# Reshaping an antibody Fv against an Erythrobacteraceae integron protein

A leucine near the target's C-terminus lies at the centre of this site, in a strand that offers both greasy side chains and backbone groups for hydrogen bonding. The target is an integron protein from Erythrobacteraceae, or possibly one domain of it, and the binder is an antibody Fv. Every structure and outcome here is computed, and no binding has been measured.

Target sequence: MLASVWALALMAGPTTEAVPGNVPMVGRDGPEADACGGIGRVSGLYSPTGEAFLSVREEHDEYARETDRLPQGTLVWLCDAVEEWQGIVYASGEFQELGDCRVSSPVAVPEPYSGPCKSGWVLARNLQLVGG

Starting Fv: VH: EVQLLESGGGLVQPGGSLRLSCAASGFTRSELRESWVRQAPGKGLEWVSAIQLLSEKIYYADSVKGRFTISRDNSKNTLYLQMNSLRAEDTAVYYCAKNTNRREYWGQGTLVTVSS VL: DIQMTQSPSSLSASVGDRVTITCRASQSVSGLLNWYQQKPGKAPKLLIYATSILASGVPSRFSGSGSGTDFTLTISSLQPEDFATYYCQQVYNDESWTFGQGTKVEIK

This is the structural model for those sequences.
């Protein structure tokens, strides 16, 4: 029923998010928690040539466009989660320490990330919780 | 209200075994890491073992590798530490800790005494 | 293993004093440094993570700073409930999350 995508979609509410450019949400833990809940490190990458990376994708889907590549050891903010995917926020640059991405304080309501850092989706299995 | 309760401590001879339990209640499905930390009498804190729930990876301190095993029973929401080949230097209060997306929670500890 | 060395091992202070505790790592820990407070007979309580971020419910008189290998916990105006032992911990190394040896803060 293609007409179920209503101009008034508020009446039927889709069961699947089909919005392009699915920016990770911050603040899902409420207005008394930090906007992002933890700090992850990229881990468990394997490469026989020694050049391993974790793909960052624009959506929580293995077929989504790759927007970045993170080397082993990269620090990221853990902000959102959908099934096996983590929505992350991270500073630009390859070996930077964890940057000020304005996610270590609360937001009033959950919102898509709009701060100064990059964001995207990675497989949760390649992250290790190291803070928060 | 989140609560953690350790149990299973006691007196044991060197070479013996104990299994510690950490029962959790009041958690809303946001746990990210579960850990064991010990403290010998009058001494500082020593990290022992952890499970990273996202990656399902398990880590041990060098001092306990091959002797201790961390595990969990999801149906009982209980973390375990199986301690084998116990030594006098394993004598300590053992704490469990759990990290959520907001907080780190600790139990009250259970005493393990390894003595002839 | 990354060795964590705290200084001083103990100190005496009065209510209202500014207290500073330092922690040195044997190698860079990329800011993945926690501070804990522990009172006798109690479990540790997380004060600060990622060098400077206050854990939920921690009073603003606590602050953390530092980078690389050198880190500082500061209590701007010591209160009666702050007499405790303080520990730093690095969480940089996946295989070993080592604590410092502790700093006992005692009433003068």
């Amino acid at each position: 029923m293609l007409a179920s995508v209503w101009a008034l979609a508020l009446m039927a509410g889709p069961t699947t998010e089909a919005v392009p450019g699915n920016v990770p949400m911050v603040g899902r833990d409420g207005p008394e928690a930090d906007a992002c809940g933890g700090i992850g490190r990229v881990s468990g990458l394997y490469s026989p040539t020694g050049e391993a990376f974790l793909s960052v994708r624009e959506e929580h889907d293995e077929y989504a466009r790759e927007t970045d590549r993170l080397p082993q050891g990269t620090l990221v903010w853990l902000c959102d989660a959908v099934e096996e995917w983590q929505g992350i926020v991270y500073a630009s640059g390859e070996f930077q320490e964890l940057g000020d991405c304005r996610v270590s304080s609360p937001v009033a309501v959950p919102e898509p990330y709009s701060g100064p850092c990059k964001s995207g989706w990675v497989l949760a299995r390649n992250l290790q919780l190291v803070g928060g | 209200e989140v609560q953690l309760l350790e149990s299973g401590g006691g007196l044991v001879q060197p070479g013996g075994s104990l299994r510690l339990s950490c029962a959790a209640s009041g958690f809303t499905r946001s746990e990210l890491r579960e850990s064991w930390v010990r403290q010998a009498p009058g001494k500082g804190l020593e990290w022992v073992s952890a499970i990273q729930l996202l990656s399902e990876k398990i880590y041990y301190a060098d001092s306990v590798k091959g002797r201790f095993t961390i595990s969990r029973d999801n149906s009982k929401n209980t973390l375990y530490l199986q301690m084998n080949s116990l030594r006098a230097e394993d004598t300590a209060v053992y704490y469990c800790a759990k990290n959520t997306n907001r907080r780190e929670y600790w139990g009250q500890g259970t005493l393990v005494t390894v003595s002839s | 293993d990354i060795q964590m060395t705290q200084s001083p091992s103990s100190l005496s202070a009065s209510v209202g004093d500014r207290v500073t505790i330092t922690c040195r790592a044997s190698q860079s820990v990329s800011g993945l440094l926690n501070w804990y407070q522990q009172k006798p007979g109690k479990a540790p309580k997380l004060l600060i993570y990622a060098t400077s971020i206050l854990a939920s419910g921690v009073p603003s008189r606590f602050s953390g700073s530092g980078s690389g290998t050198d880190f500082t916990l500061t209590i701007s105006s010591l209160q009666p409930e702050d007499f405790a032992t303080y520990y730093c911990q690095q969480v940089y190394n996946d295989e070993s999350w080592t604590f410092g040896q502790g700093t006992k803060v005692e009433i003068k």

Numbering is sequential along each chain. Binder residues carry VH or VL, and unlabelled residues belong to the target. At the start, VH surrounds that leucine, Leu129, while VL covers Val130 and reaches Arg41. Each variant is made from the best design so far, the current lead, and compared with it.

## 1. VL L32N

VL L32N ranks far worse. VL Leu32 rests against Leu75 and Val130, whereas the asparagine variant cannot be placed reliably on the target. A polar amide probably suits this hydrophobic patch poorly.

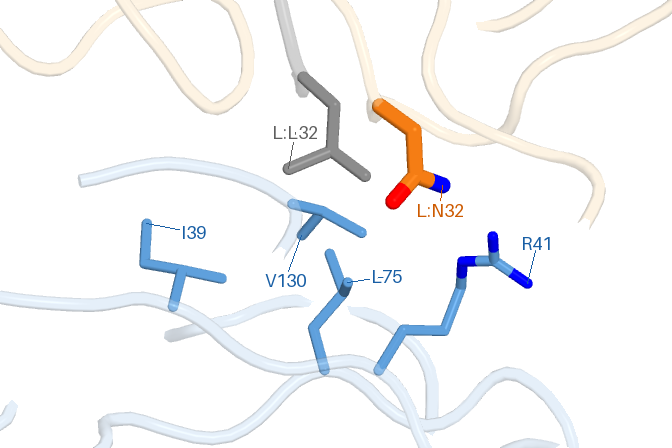
VL L32N near Leu75 and Val130, with the old side chain gray, the new one orange and target residues blue. Only one of the repeated predictions is pictured each time, with dashes for its possible hydrogen bonds; the text goes by what most predictions agree on, which may be fewer bonds.

## 2. VH L32I and S55K, VL Y49P and Y92D

Together, VH L32I, VH S55K, VL Y49P and VL Y92D come out far behind in the prediction, with no dependable pose. The original residues touch Leu129, Arg125, the Ile39 region and Arg41, respectively. Lysine might repel Arg125, and proline cannot replace a tyrosine's broad face, but no swap can be blamed individually.

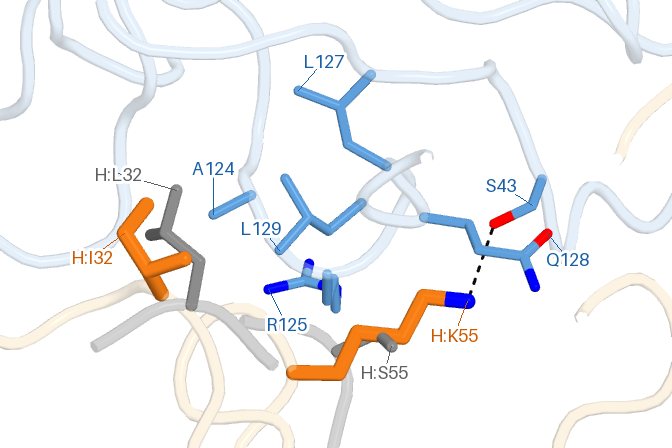
VH S55K and L32I with Arg125, Leu127 and Leu129.

## 3. VH Y59W and N101D, VL L32F and Y49R

The variant with VH Y59W, VH N101D, VL L32F and VL Y49R is far inferior by the score. Its placement is uncertain. VH Asn101 hydrogen-bonds to Asp29, so an aspartate there could set like charges together. The VL swaps also alter the packing on Val130 and Ile39, leaving several possible causes.

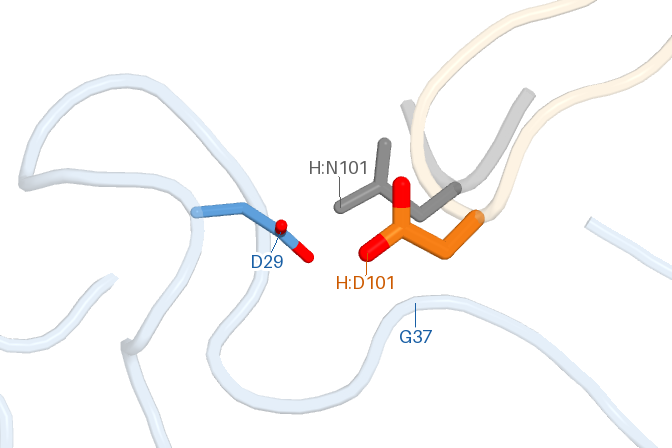
VH N101D near Asp29 and Gly37, with the variant laid onto the earlier pose.

## 4. VH R29F

VH R29F is predicted to stabilize the complex greatly and becomes the current lead. Neither side chain touches the target consistently. Elsewhere, VH Leu54 gains packing on Leu127 and VH Ser55 forms a backbone-to-backbone hydrogen bond with it, while VL Asp94 stops packing on Gln128. The effect appears indirect: phenylalanine may settle CDR-H1 and help position the neighbouring CDR-H2.

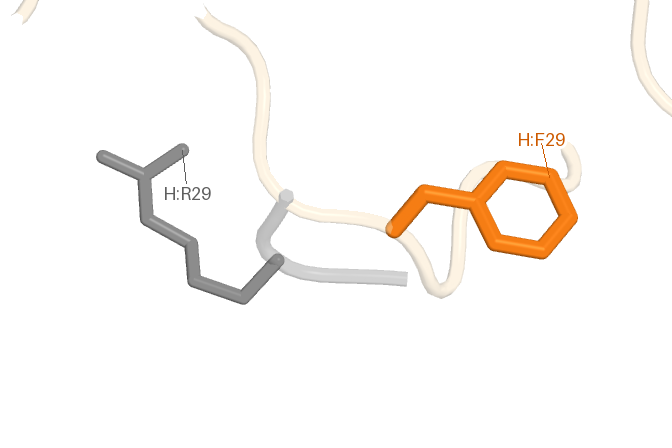
VH R29F, with the old binder laid onto the new pose and no target residue close enough to draw.

## 5. VH R33G, Q52I and S55N, VL I53L

Combining VH R33G, Q52I and S55N with VL I53L ranks much lower. VH Arg33 and VH Gln52 both hydrogen-bond to the Leu129 backbone, and neither replacement does. VH Asn55 still bonds to Leu127, while VL Leu53 keeps Trp77 but loses Ser104. The missing bonds to Leu129 are plausible causes, though the swaps are not separated here.

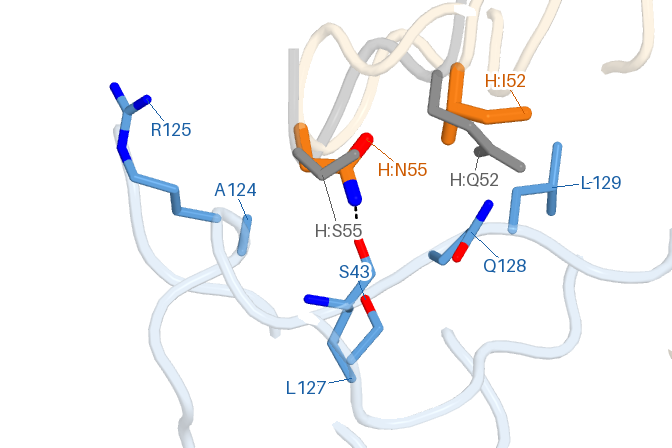
VH S55N and Q52I beside Arg125, Leu127, Gln128 and Leu129.

## 6. VH R33I

On its own, VH R33I is predicted to destabilize the complex severely. Arginine lies along Leu129 and bonds to its backbone, but isoleucine only grazes Gly131. The pose shifts, and CDR-H2 loses its hold on Leu127. This position seems to need a long side chain with a polar tip.

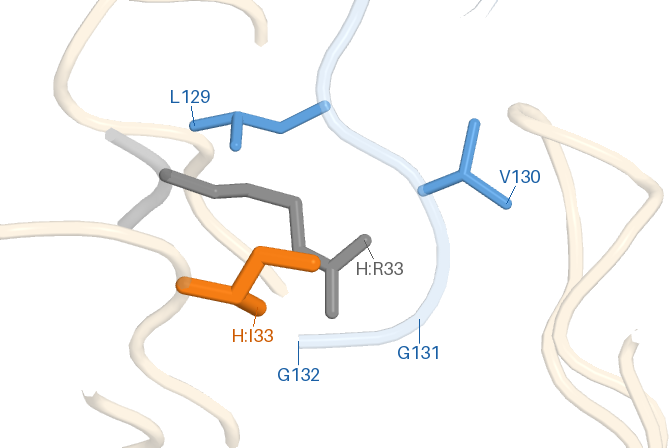
VH R33I near Leu129, Val130 and Gly131.

## 7. VH Q52I

VH Q52I alone also ranks far worse, yielding no trustworthy pose. Glutamine packs against Gln128 and hydrogen-bonds to the Leu129 backbone. Isoleucine's side chain can pack but cannot bond, which may leave a backbone group covered without a partner.

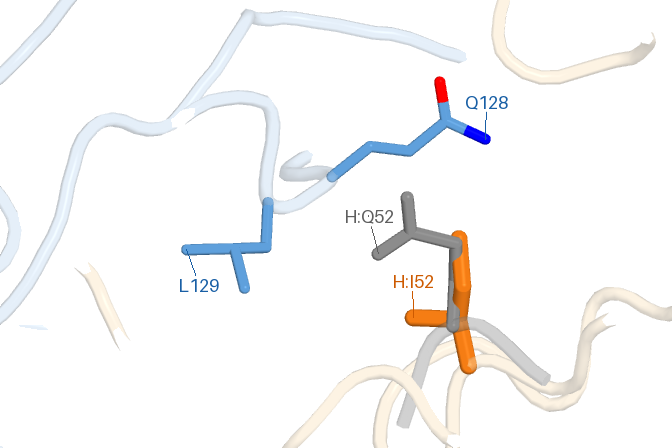
VH Q52I near Gln128 and Leu129, with the variant laid onto the earlier pose.

## 8. VH Y59N

With VH Y59N, the design comes out behind. In the current lead, the tyrosine both packs on Gln128 and hydrogen-bonds to it. Asparagine scarcely reaches that far, suggesting that polarity is not enough without length. The VH Ser55 bond to Leu127 and the VL Asp94 salt bridge to Arg41 also disappear.

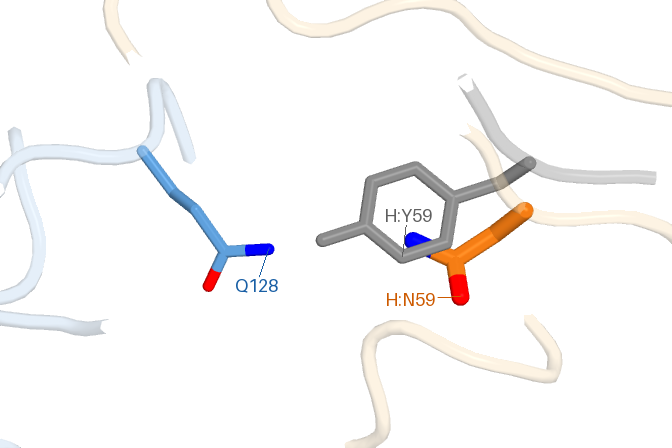
VH Y59N beside Gln128.

## 9. VH K57Q

VH K57Q ranks about level and is not kept. Lysine only brushes Gln128, whereas glutamine hydrogen-bonds to it. A new bond at the rim may do little more than replace one to water.

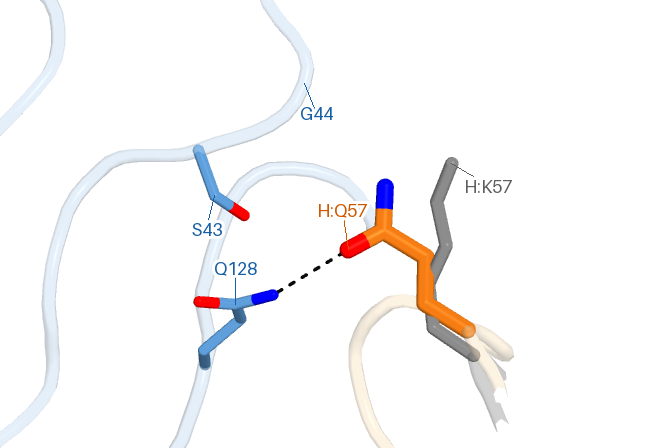
VH K57Q near Ser43, Gly44 and Gln128.

## 10. VH L54F

VH L54F is inferior by the score. Leucine fits against Ala124 and Leu127, but phenylalanine retains only Ala124. Hydrogen bonds to Leu127, Gln128 and Leu129 are lost elsewhere, although VH Asn101 gains backbone bonds to Gly37 and Gly38. The ring may be too bulky to let VH sit closely along the strand.

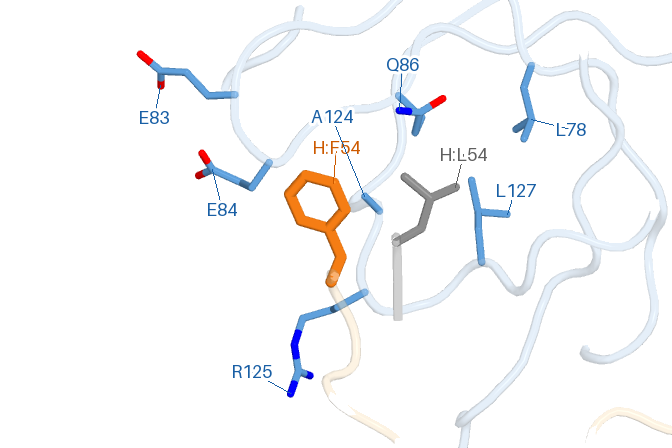
VH L54F among Leu78, Ala124 and Leu127.

## 11. VH N99L

The prediction puts VH N99L far behind, without a credible pose. Asparagine packs on Leu129 and hydrogen-bonds to the backbone of Gly132. Leucine is similar in size, so the lost polar group is the likelier problem.

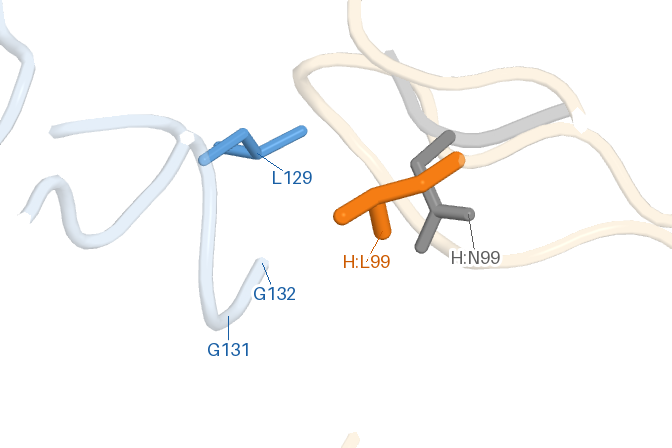
VH N99L near Leu129, Gly131 and Gly132.

## 12. VH L32Y, R33G, L54F and S55R

VH L32Y, R33G, L54F and S55R jointly rank much lower. In a shifted pose, VH Tyr32 keeps Leu129, adds Gly37 and Leu78, and bonds to the Leu78 backbone. However, VH Gly33 hardly touches Leu129, VH Phe54 moves to Ala81, and VH Arg55 has no lasting partner. The losses apparently outweigh the new contacts, and the tyrosine's own value remains unknown.

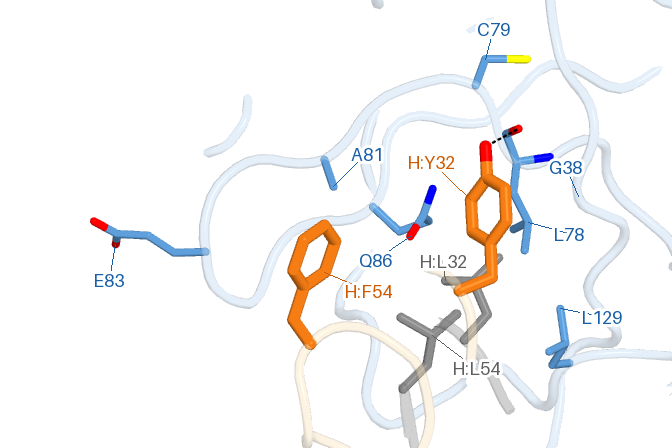
VH L32Y and L54F with Leu78, Ala81 and Leu129.

## 13. VH N99K

VH N99K ranks higher and becomes the current lead. Lysine keeps the packing on Leu129, lies against Gly132, and trades the hydrogen bond to Gly132 for one to the Gly37 backbone. VH Gln52 also gains packing on Leu129, and VH Leu54 on Leu78. Lysine's carbon chain and amino tip seem to supply both packing and bonding, where leucine offers only packing.

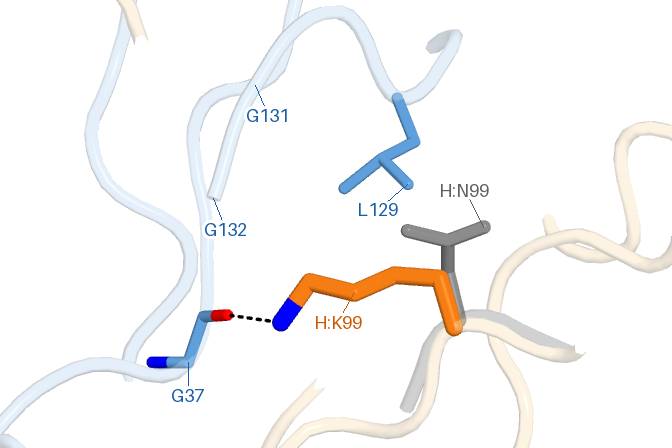
VH N99K among Gly37, Leu129 and Gly132.

## 14. VH S55N and N101S, VL S30E and G31I

The set VH S55N, VH N101S, VL S30E and VL G31I is superior by the score, and all four swaps are carried forward. VH Asn55 packs on Arg125 and maintains a bond to the Leu127 backbone. VH Ser101 preserves the hydrogen bond to Asp29 with less packing.

The two VL positions, previously without regular contacts, now engage: VL Glu30 meets Gln96, and VL Ile31 meets the hydrophobic Leu75. Elsewhere, VH Phe29 reaches Asp29, VL Ser56 bonds to the Glu32 backbone, and VL Asp94 bonds to Gln128. The wider footprint may explain the gain, but the credit belongs to the group.

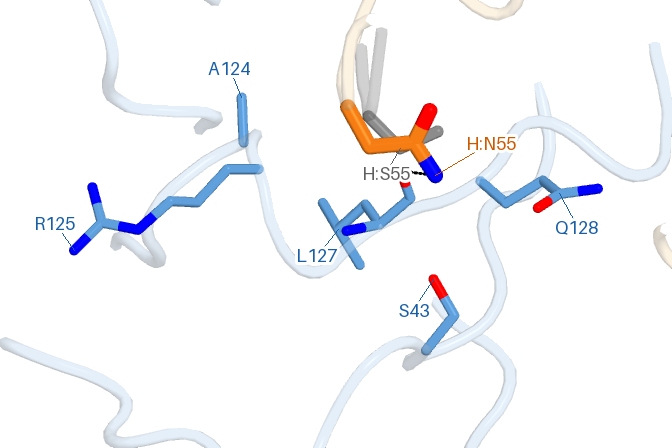
VH S55N beside Arg125 and Leu127.

## 15. VL D94S

VL D94S leaves the ranking essentially unchanged, so the current lead stays. Aspartate forms a salt bridge with Arg41 and bonds to Gln128, while serine merely skims Gln128. VH Tyr59 also loses Gln128, and VH Asn55 its bond to Leu127. The contacts do not explain why these losses cost so little.

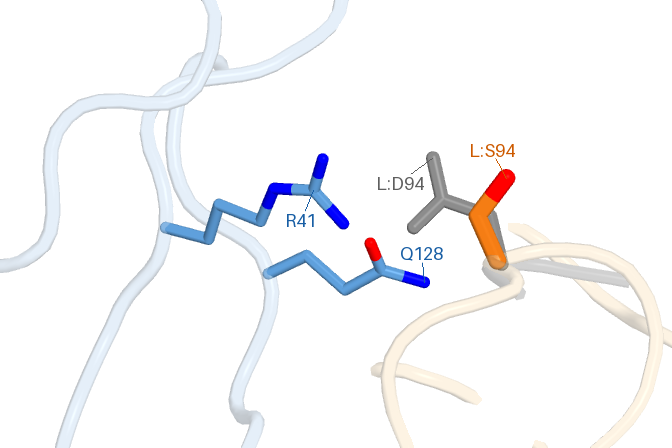
VL D94S near Arg41 and Gln128.

## 16. VL S28Y

VL S28Y comes out roughly even and is not adopted. Neither residue makes sustained contact, so the ring probably adds no useful surface. The VH Asn55 bond to Leu127 again vanishes without an evident penalty.

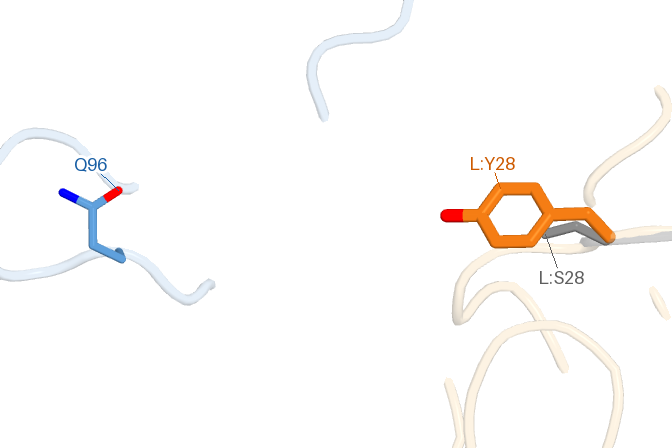
VL S28Y with Gln96.

## The final design

The best design is variant 14, carrying VH R29F, S55N, N99K and N101S with VL S30E and G31I. It ranks far better than the start, and its interface is predicted with confidence.

Final Fv: VH: EVQLLESGGGLVQPGGSLRLSCAASGFTFSELRESWVRQAPGKGLEWVSAIQLLNEKIYYADSVKGRFTISRDNSKNTLYLQMNSLRAEDTAVYYCAKKTSRREYWGQGTLVTVSS VL: DIQMTQSPSSLSASVGDRVTITCRASQSVEILLNWYQQKPGKAPKLLIYATSILASGVPSRFSGSGSGTDFTLTISSLQPEDFATYYCQQVYNDESWTFGQGTKVEIK

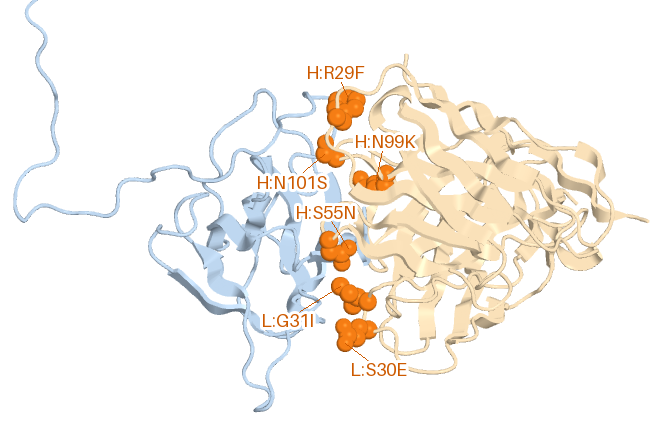
The final complex, with the target pale blue, the binder pale orange and side chains that differ from the start as orange spheres.

## What this target wants from a binder

The predictions favor surrounding Leu129 with side chains that both pack and offer a polar tip: arginine at VH 33, glutamine at VH 52 and lysine at VH 99. Purely hydrophobic replacements fare badly at all three, even though VH Arg33 keeps only its packing in the final model.

On the flanks, they favor leucine at VL 32 against Leu75 and Val130, leucine at VH 54 against Ala124 and Leu127, and tyrosine at VH 59 reaching Gln128. Avoid a polar amide at the first, a bulky ring at the second and a short side chain at the third. Phenylalanine at VH 29 brings a large predicted gain, probably by supporting the loops.

Small polar residues at VH 55 and VH 101, with glutamate at VL 30 and isoleucine at VL 31, are favored as a set. The swaps tried at VH 57, VL 28 and VL 94 make little difference, so a bond gained or lost at the edge need not change predicted affinity.